The target is nuclear receptor 2C2-associated protein, and the binder is an antibody Fv.

Target sequence: MTHSLVCSETLSRVSSVLNRNTRDFGKKHLFDKNEETCWNSDQGPCQWVMLEFPQCVCVSQLQIQFQGGFSSRRGRLEGSRGTEALCRIVDFYPEDNNSLQTFPVPATKLDRLKVTFEDMSDFFGRVVIYHLRVLGEKE

Starting heavy and light chains: VH: QVQLVQSGAEVKKPGASVKVSCKASGYSLTTLSLNWVRQAPGQGLEWMGDIGGSEGDTQYDKKFQGRVTMTRDTSISTAYMELSRLRSDDTAVYYCARRPRRGGDPLSLGVWGQGTTVTVSS VL: DIQMTQSPSFLSASVGDRVTITCRASQGISSDLAWYQQKPEKAPKRLIYAASRLDSGVPSRFSGSGSGTEFTLTISSLQPEDFATYYCQQARSTPTTFGQGTKLEIK

Folding the sequences together gives this model.
Amino acid sequence: MTHSLVCSETLSRVSSVLNRNTRDFGKKHLFDKNEETCWNSDQGPCQWVMLEFPQCVCVSQLQIQFQGGFSSRRGRLEGSRGTEALCRIVDFYPEDNNSLQTFPVPATKLDRLKVTFEDMSDFFGRVVIYHLRVLGEKE
Amino acid sequence: QVQLVQSGAEVKKPGASVKVSCKASGYSLTTLSLNWVRQAPGQGLEWMGDIGGSEGDTQYDKKFQGRVTMTRDTSISTAYMELSRLRSDDTAVYYCARRPRRGGDPLSLGVWGQGTTVTVSS
Amino acid sequence: DIQMTQSPSFLSASVGDRVTITCRASQGISSDLAWYQQKPEKAPKRLIYAASRLDSGVPSRFSGSGSGTEFTLTISSLQPEDFATYYCQQARSTPTTFGQGTKLEIK
């Protein structure tokens, strides 16, 4: 059964936060289920989110809601278990709009997940994300 | 629909204090920071400070540091801005404002209260 | 603090004219620039965010451009309801700061 895999024990990191303003734009806003708050990155050619799950999970779907104009044209999903190096799982190609977009992921067992955003629609390489949902099954 | 409704006009003497209220509806004050901006007659807009959503922490423009206090009562969805030791050049319209629900700008203000005129005269 | 300088401070124009208002930041703000319209005795209304993105319900005759330190608001065909004061705002860092305004009046 497919469930949301991010929980209170999940560790998260992001590549950057606009002007280091974690209060208003920090990583916590990716997962707080608040429709008005977001992660807002700083500028750069590559932005990413890293998740470390408390136990191994099987990821099968990714859902992302961008702000239009601050989306990514290309995403890359990588994962690993234990001490293994991150390995490519799938590339995905978001549309530049405000909708919650769903991306299928080959079922992959992992305890560490990295989502990388490239080719941003914003000229300065900022990404704005209201929701990031990682779906699958717990082991 | 997000709305910000402010308290009515105030007339004060120099040296007094004023406390302007801003009642929020359509969202929780714990969600996003609430900003205060003033505008003297015939003048431009001047940001005074904000109060943070999650922790209620404040930051003030240095011009007002020591005279301004921003607070809130989340149980009645109301924010307050208090300005002390008023001078005649504090005569202005005082606005509360916040980001709209959707907007990429970190500090731009898409939702505004109607404004509260504060007049400081002897 | 980042200072915002608008030009012109005052503009007289006729209905149907194309008008341009410029705004300069004292240091780079990438695209974190908003434009506001304010009519007498009303709160400001945001027109444009992120330098070029039209706010919901804003007529398409308004457009914004620029990045870094130089920004422009354009009204392609001025309408009677567009006579107002216009402000730019750097929306990147606190204290967030506004330009001094441009008063647009009917000729």

The site lay mostly on loops. At the start, the heavy chain formed salt bridges with target R23 and E36 and packed against L18, F25 and Y130, while the light chain paired with target D42 and R126 and covered F70 and F124. All structures and binding outcomes here were computed, not measured. Numbering is sequential along each chain, and each mutant was compared with the parent sequence, the best design up to that point.

## Heavy G103E

Heavy G103E, in CDR-H3, was predicted to be tolerated, and the parent sequence stayed as it was. The glycine's backbone hydrogen bond to target Q67 disappeared, and glutamate only grazed Q67 and Y130. A new backbone hydrogen bond from heavy R102 to target Y130 may have compensated.

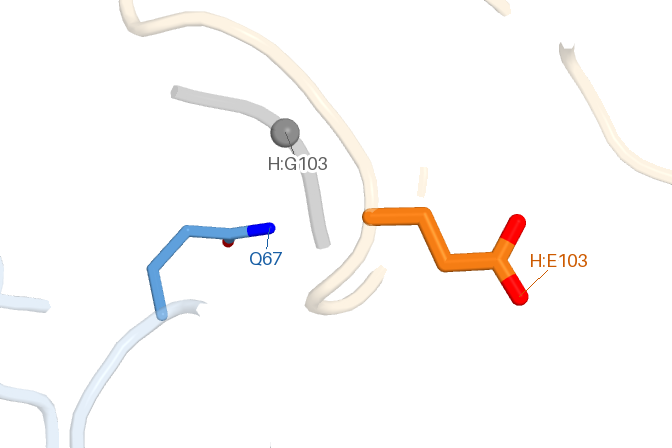
Heavy G103E beside target Q67, with the old residue gray, the new one orange and the target blue. Each close-up shows one of several predicted models, with close polar atoms joined by dashes; the description keeps to bonds found in a majority of the models.

## Heavy G103P

Heavy G103P was predicted to be advantageous and was carried forward. Proline also gave up the bond to target Q67 and made no stable contact itself. However, heavy R102 gained a hydrogen bond to the target E35 backbone, and heavy L107 packed against target F25, suggesting an indirect benefit through loop shape.

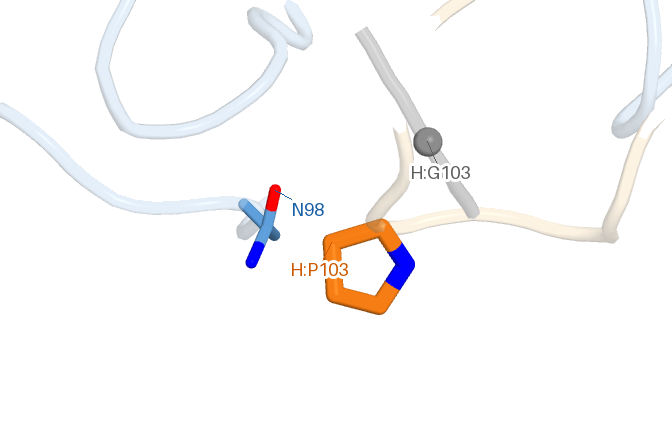
Heavy G103P with target N98, the old binder overlaid on the new pose.

## Heavy T31Q + D105P

Together, heavy T31Q + D105P were predicted to be advantageous, and both entered the parent sequence. In CDR-H1, threonine had simply rested against target N34; the longer glutamine kept that contact, added a backbone hydrogen bond to it and reached E36. In CDR-H3, proline brushed target Q67, where aspartate had lacked a steady partner. Heavy R102 and G104 gained hydrogen bonds to target Q65 and Y130, respectively. Neither mutation can be credited alone.

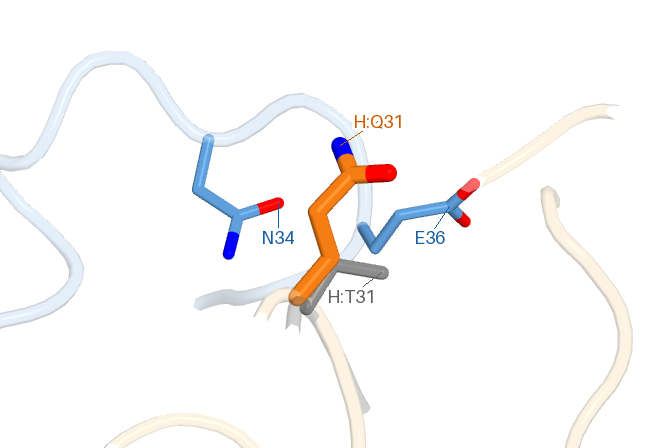
Heavy T31Q beside target N34 and E36.

## Heavy R101L

The CDR-H3 mutation heavy R101L was predicted to be strongly damaging and was dropped. Arginine had packed against target E36 and formed a salt bridge with it, whereas leucine scarcely reached it. A branched hydrocarbon may be a poor neighbor for this acidic loop.

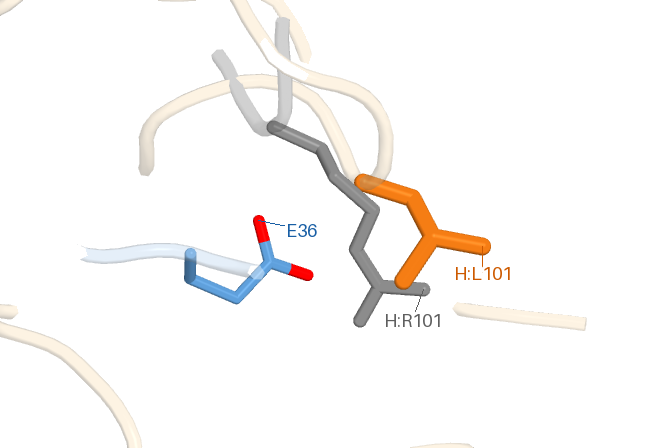
Heavy R101L beside target E36.

## Heavy G52T + P105L

The prediction for heavy G52T + P105L was damaging, so neither was kept. In CDR-H2, threonine packed against target R23, which glycine had only skimmed, and heavy E55 gained a salt bridge with target K28. Leucine lost the proline's faint contact with target Q67. Crowding near R23 or a less constrained CDR-H3 could have outweighed the gains.

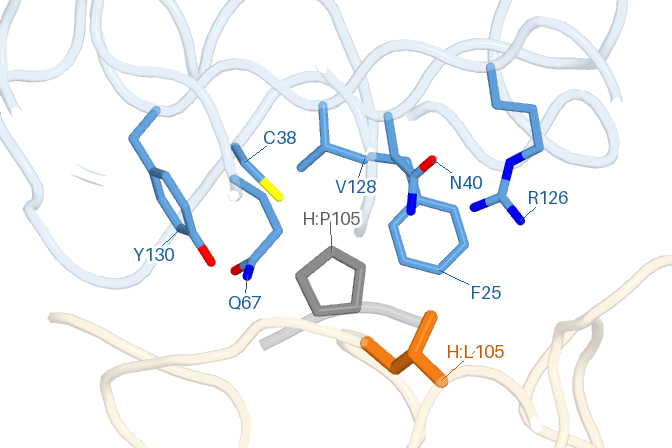
Heavy P105L with target residues including Q67, R126, V128 and Y130.

## Heavy P106G

Heavy P106G, in CDR-H3, was predicted to be strongly advantageous and joined the parent sequence. Packing against target L18 gave way to a backbone hydrogen bond with target N40. Heavy P105 now lay against target F70 and R126, and light S31 hydrogen-bonded to R126, although heavy R99 lost a hydrogen bond to target E36, and heavy R102 lost those to E35 and Q65. Glycine's flexibility and free backbone NH, which proline lacks, may have let the loop seat better.

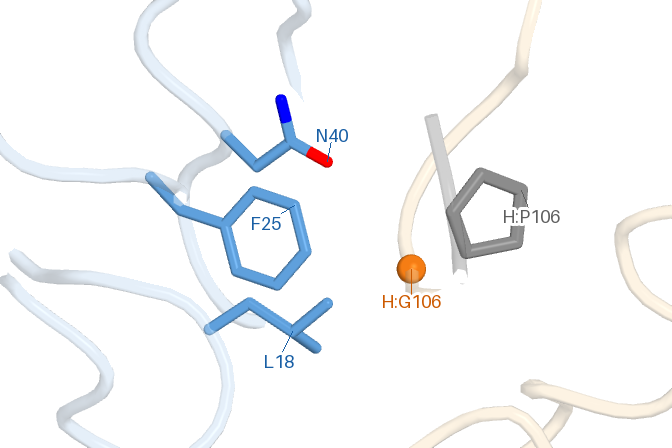
Heavy P106G among target L18, F25 and N40.

## Light R92G

In CDR-L3, light R92G was predicted to be damaging, and arginine stayed. Glycine preserved the backbone hydrogen bond to target N19 but lost the packing there and the salt bridge to target D42. Contacts elsewhere were both gained and lost, leaving the missing charge pair a plausible cause.

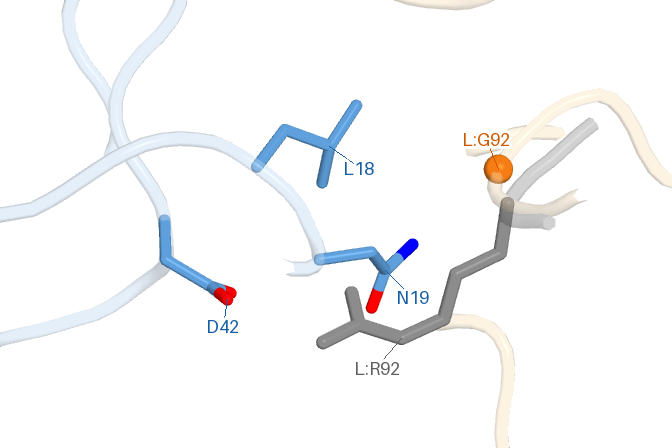
Light R92G with target L18, N19 and D42.

## Heavy G52R

Heavy G52R was predicted to be severely damaging and was discarded. Unlike glycine, arginine packed against target R23 and hydrogen-bonded to its backbone, but it also brought positive charge close to target R23 and K28. Repulsion, perhaps with crowding, probably outweighed those contacts.

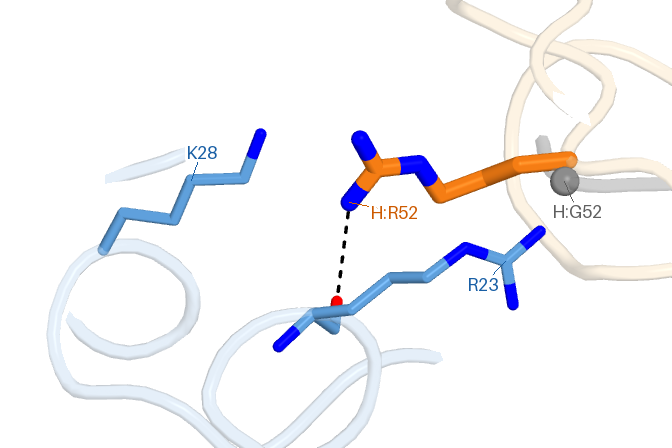
Heavy G52R beside target R23 and K28.

## Heavy P103G + light S30V

The mutant heavy P103G + light S30V was predicted to be advantageous and became the parent sequence. In CDR-L1, serine had hardly met target Q43, while valine packed against both Q43 and F124. The restored heavy glycine, like the proline, only brushed target Q67 and Y130. Heavy R99 gained a salt bridge with target D24, and some packing against target F70 and R126 was lost. Valine's nonpolar fit is an appealing explanation, but it was not tested alone.

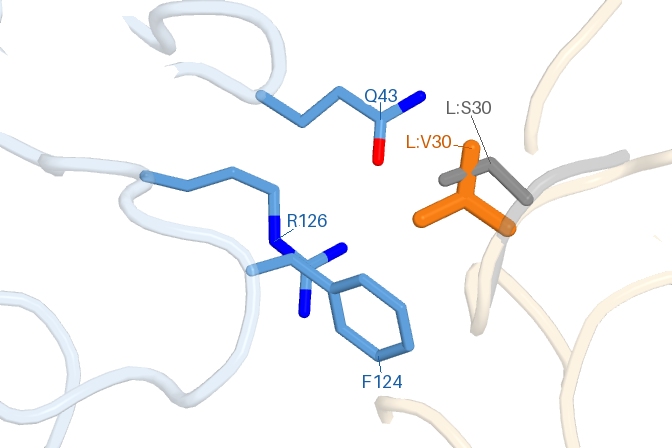
Light S30V with target Q43, F124 and R126.

## Heavy R101P

Heavy R101P was predicted to be tolerated but was not adopted. Proline lost the salt bridge and made only marginal contact with target E36, much as leucine had. Loss of that bridge therefore seems insufficient to explain the leucine result. Backbone shape or the changed parent sequence may matter; the contacts do not settle it.

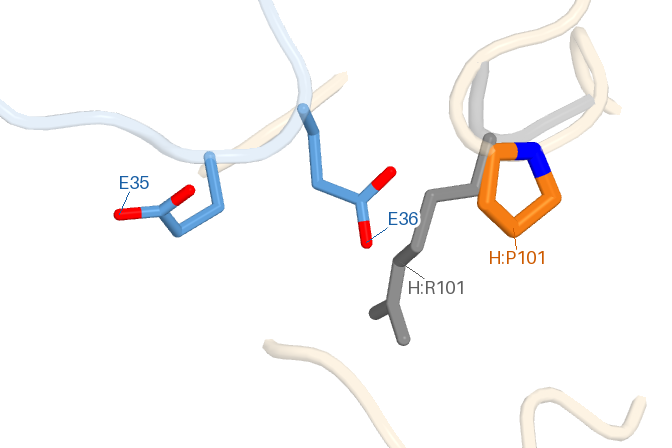
Heavy R101P beside target E35 and E36.

## Heavy Q31A + light V30I

Heavy Q31A + light V30I came out neutral in the prediction, leaving the parent sequence unchanged. Alanine lost packing against target N34 but kept the backbone hydrogen bond to it and the contact with E36, so a long side chain seems unnecessary. Isoleucine covered target Q43 and F124, as the similarly branched valine had.

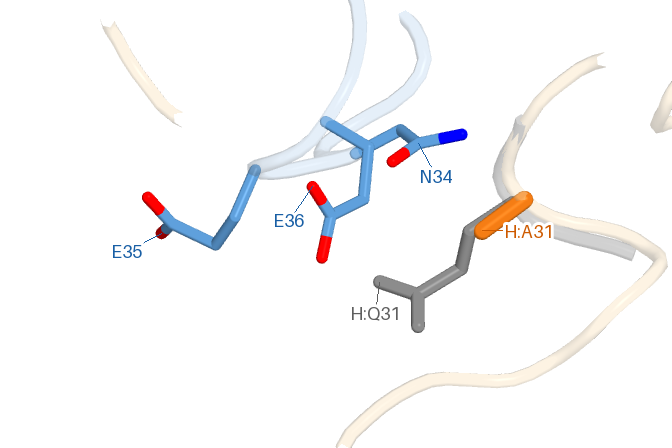
Heavy Q31A with target N34, E35 and E36.

## Heavy R99K + light R53N

Heavy R99K + light R53N was predicted to be tolerated and was not carried forward. In CDR-H3, lysine lost the salt bridge to target D24 and most contact with F25. In CDR-L2, asparagine lost the hydrogen bond and packing with target G69 and only grazed F70. A new hydrogen bond from heavy S33 to target D24, and light A50 packing against F70, may have offset these losses.

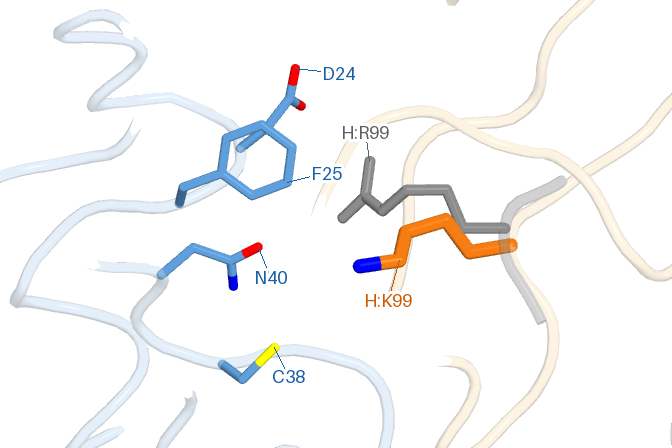
Heavy R99K among target D24, F25, C38 and N40.

## Heavy R99H

Heavy R99H was predicted to be neutral, so the parent sequence stood. Histidine held no stable contact with the target, suggesting that arginine's interactions with target D24 and F25 were dispensable.

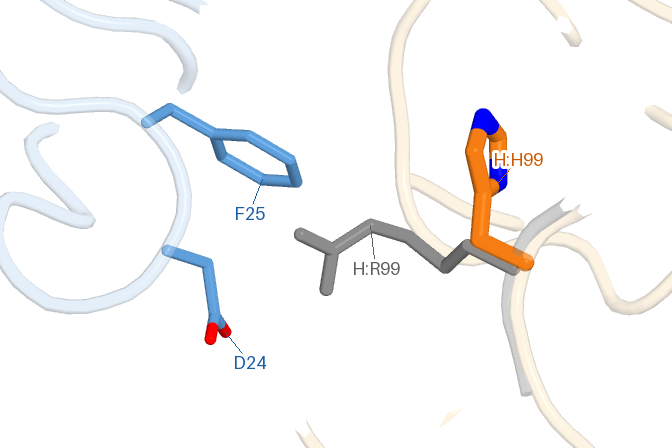
Heavy R99H with target D24 and F25.

## Heavy G106W + light S93R

Combining heavy G106W + light S93R was predicted to be damaging, and both were dropped. Tryptophan packed against target L18 and F70 but lost the backbone hydrogen bond to N40. Backbone bonds from heavy G104 to target Q67 and from light R92 to target N19 also went, and heavy P105 shifted from target F70 to N40. In CDR-L3, arginine merely brushed N19, as serine had. Tryptophan's bulk is the likelier cause, though it was not isolated.

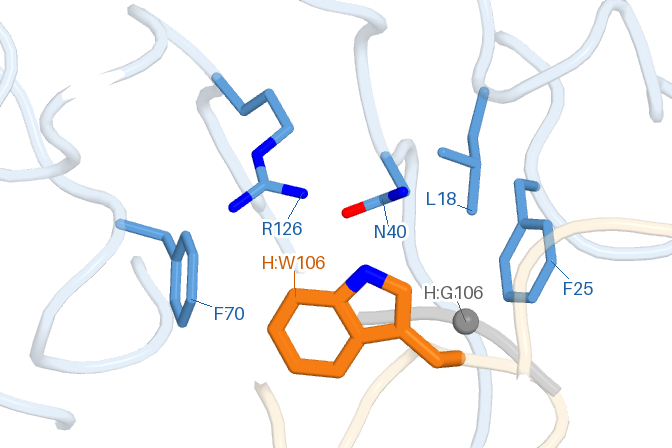
Heavy G106W among target L18, F25, N40, F70 and R126.

## Heavy R99S

Heavy R99S was predicted to be strongly damaging and was not kept. The complex could not be modelled reliably, so its contacts offer no explanation. Since lysine and histidine were tolerated without the bridge to target D24, serine may have been too small to support the loop.

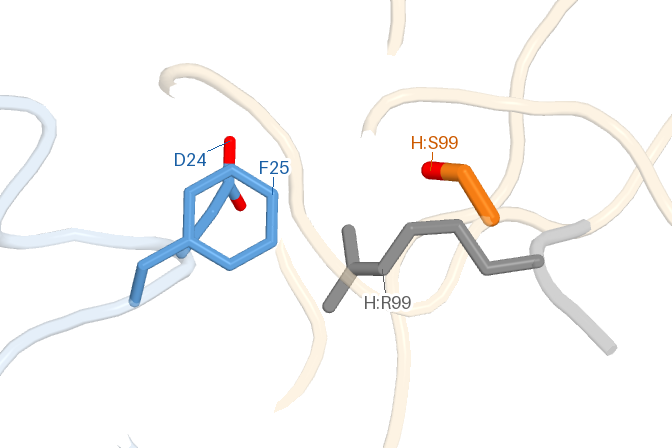
Heavy R99S with target D24 and F25, the mutant overlaid on the earlier design's pose.

## The resulting design

The best design overall came from the heavy P103G + light S30V mutant and was predicted to be far better than the start. With heavy 103 back to glycine, its net mutations were heavy T31Q + D105P + P106G and light S30V.

Final heavy and light chains: VH: QVQLVQSGAEVKKPGASVKVSCKASGYSLTQLSLNWVRQAPGQGLEWMGDIGGSEGDTQYDKKFQGRVTMTRDTSISTAYMELSRLRSDDTAVYYCARRPRRGGPGLSLGVWGQGTTVTVSS VL: DIQMTQSPSFLSASVGDRVTITCRASQGIVSDLAWYQQKPEKAPKRLIYAASRLDSGVPSRFSGSGSGTEFTLTISSLQPEDFATYYCQQARSTPTTFGQGTKLEIK

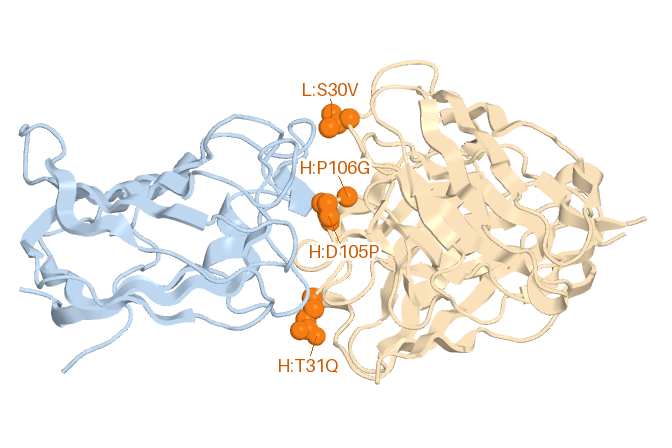
The final complex, with the target pale blue, the binder pale orange and side chains that differ from the start as orange spheres.

In this confidently modelled interface, the predictions favored a CDR-H3 with heavy P105 against target F70 and V128, flanked by glycines whose backbones bonded to target Q67 and N40. They also favored a branched hydrophobic residue, valine or isoleucine, at light 30 against target Q43 and F124. At heavy 31, either glutamine or alanine supported the backbone bond to target N34.

Complementary charges surrounded these contacts: heavy D50 and D57 met target R23, heavy R98 and R101 met target E36, light D32 met target R126, and light R92 met target D42. Of these, only heavy 101 and light 92 were varied. The predictions favored arginine at light 92, arginine or proline over leucine at heavy 101, and arginine, lysine or histidine over serine at heavy 99. They argued against proline and probably bulky residues at heavy 106, and for keeping glycine at heavy 52, above all avoiding positive charge beside target R23 and K28.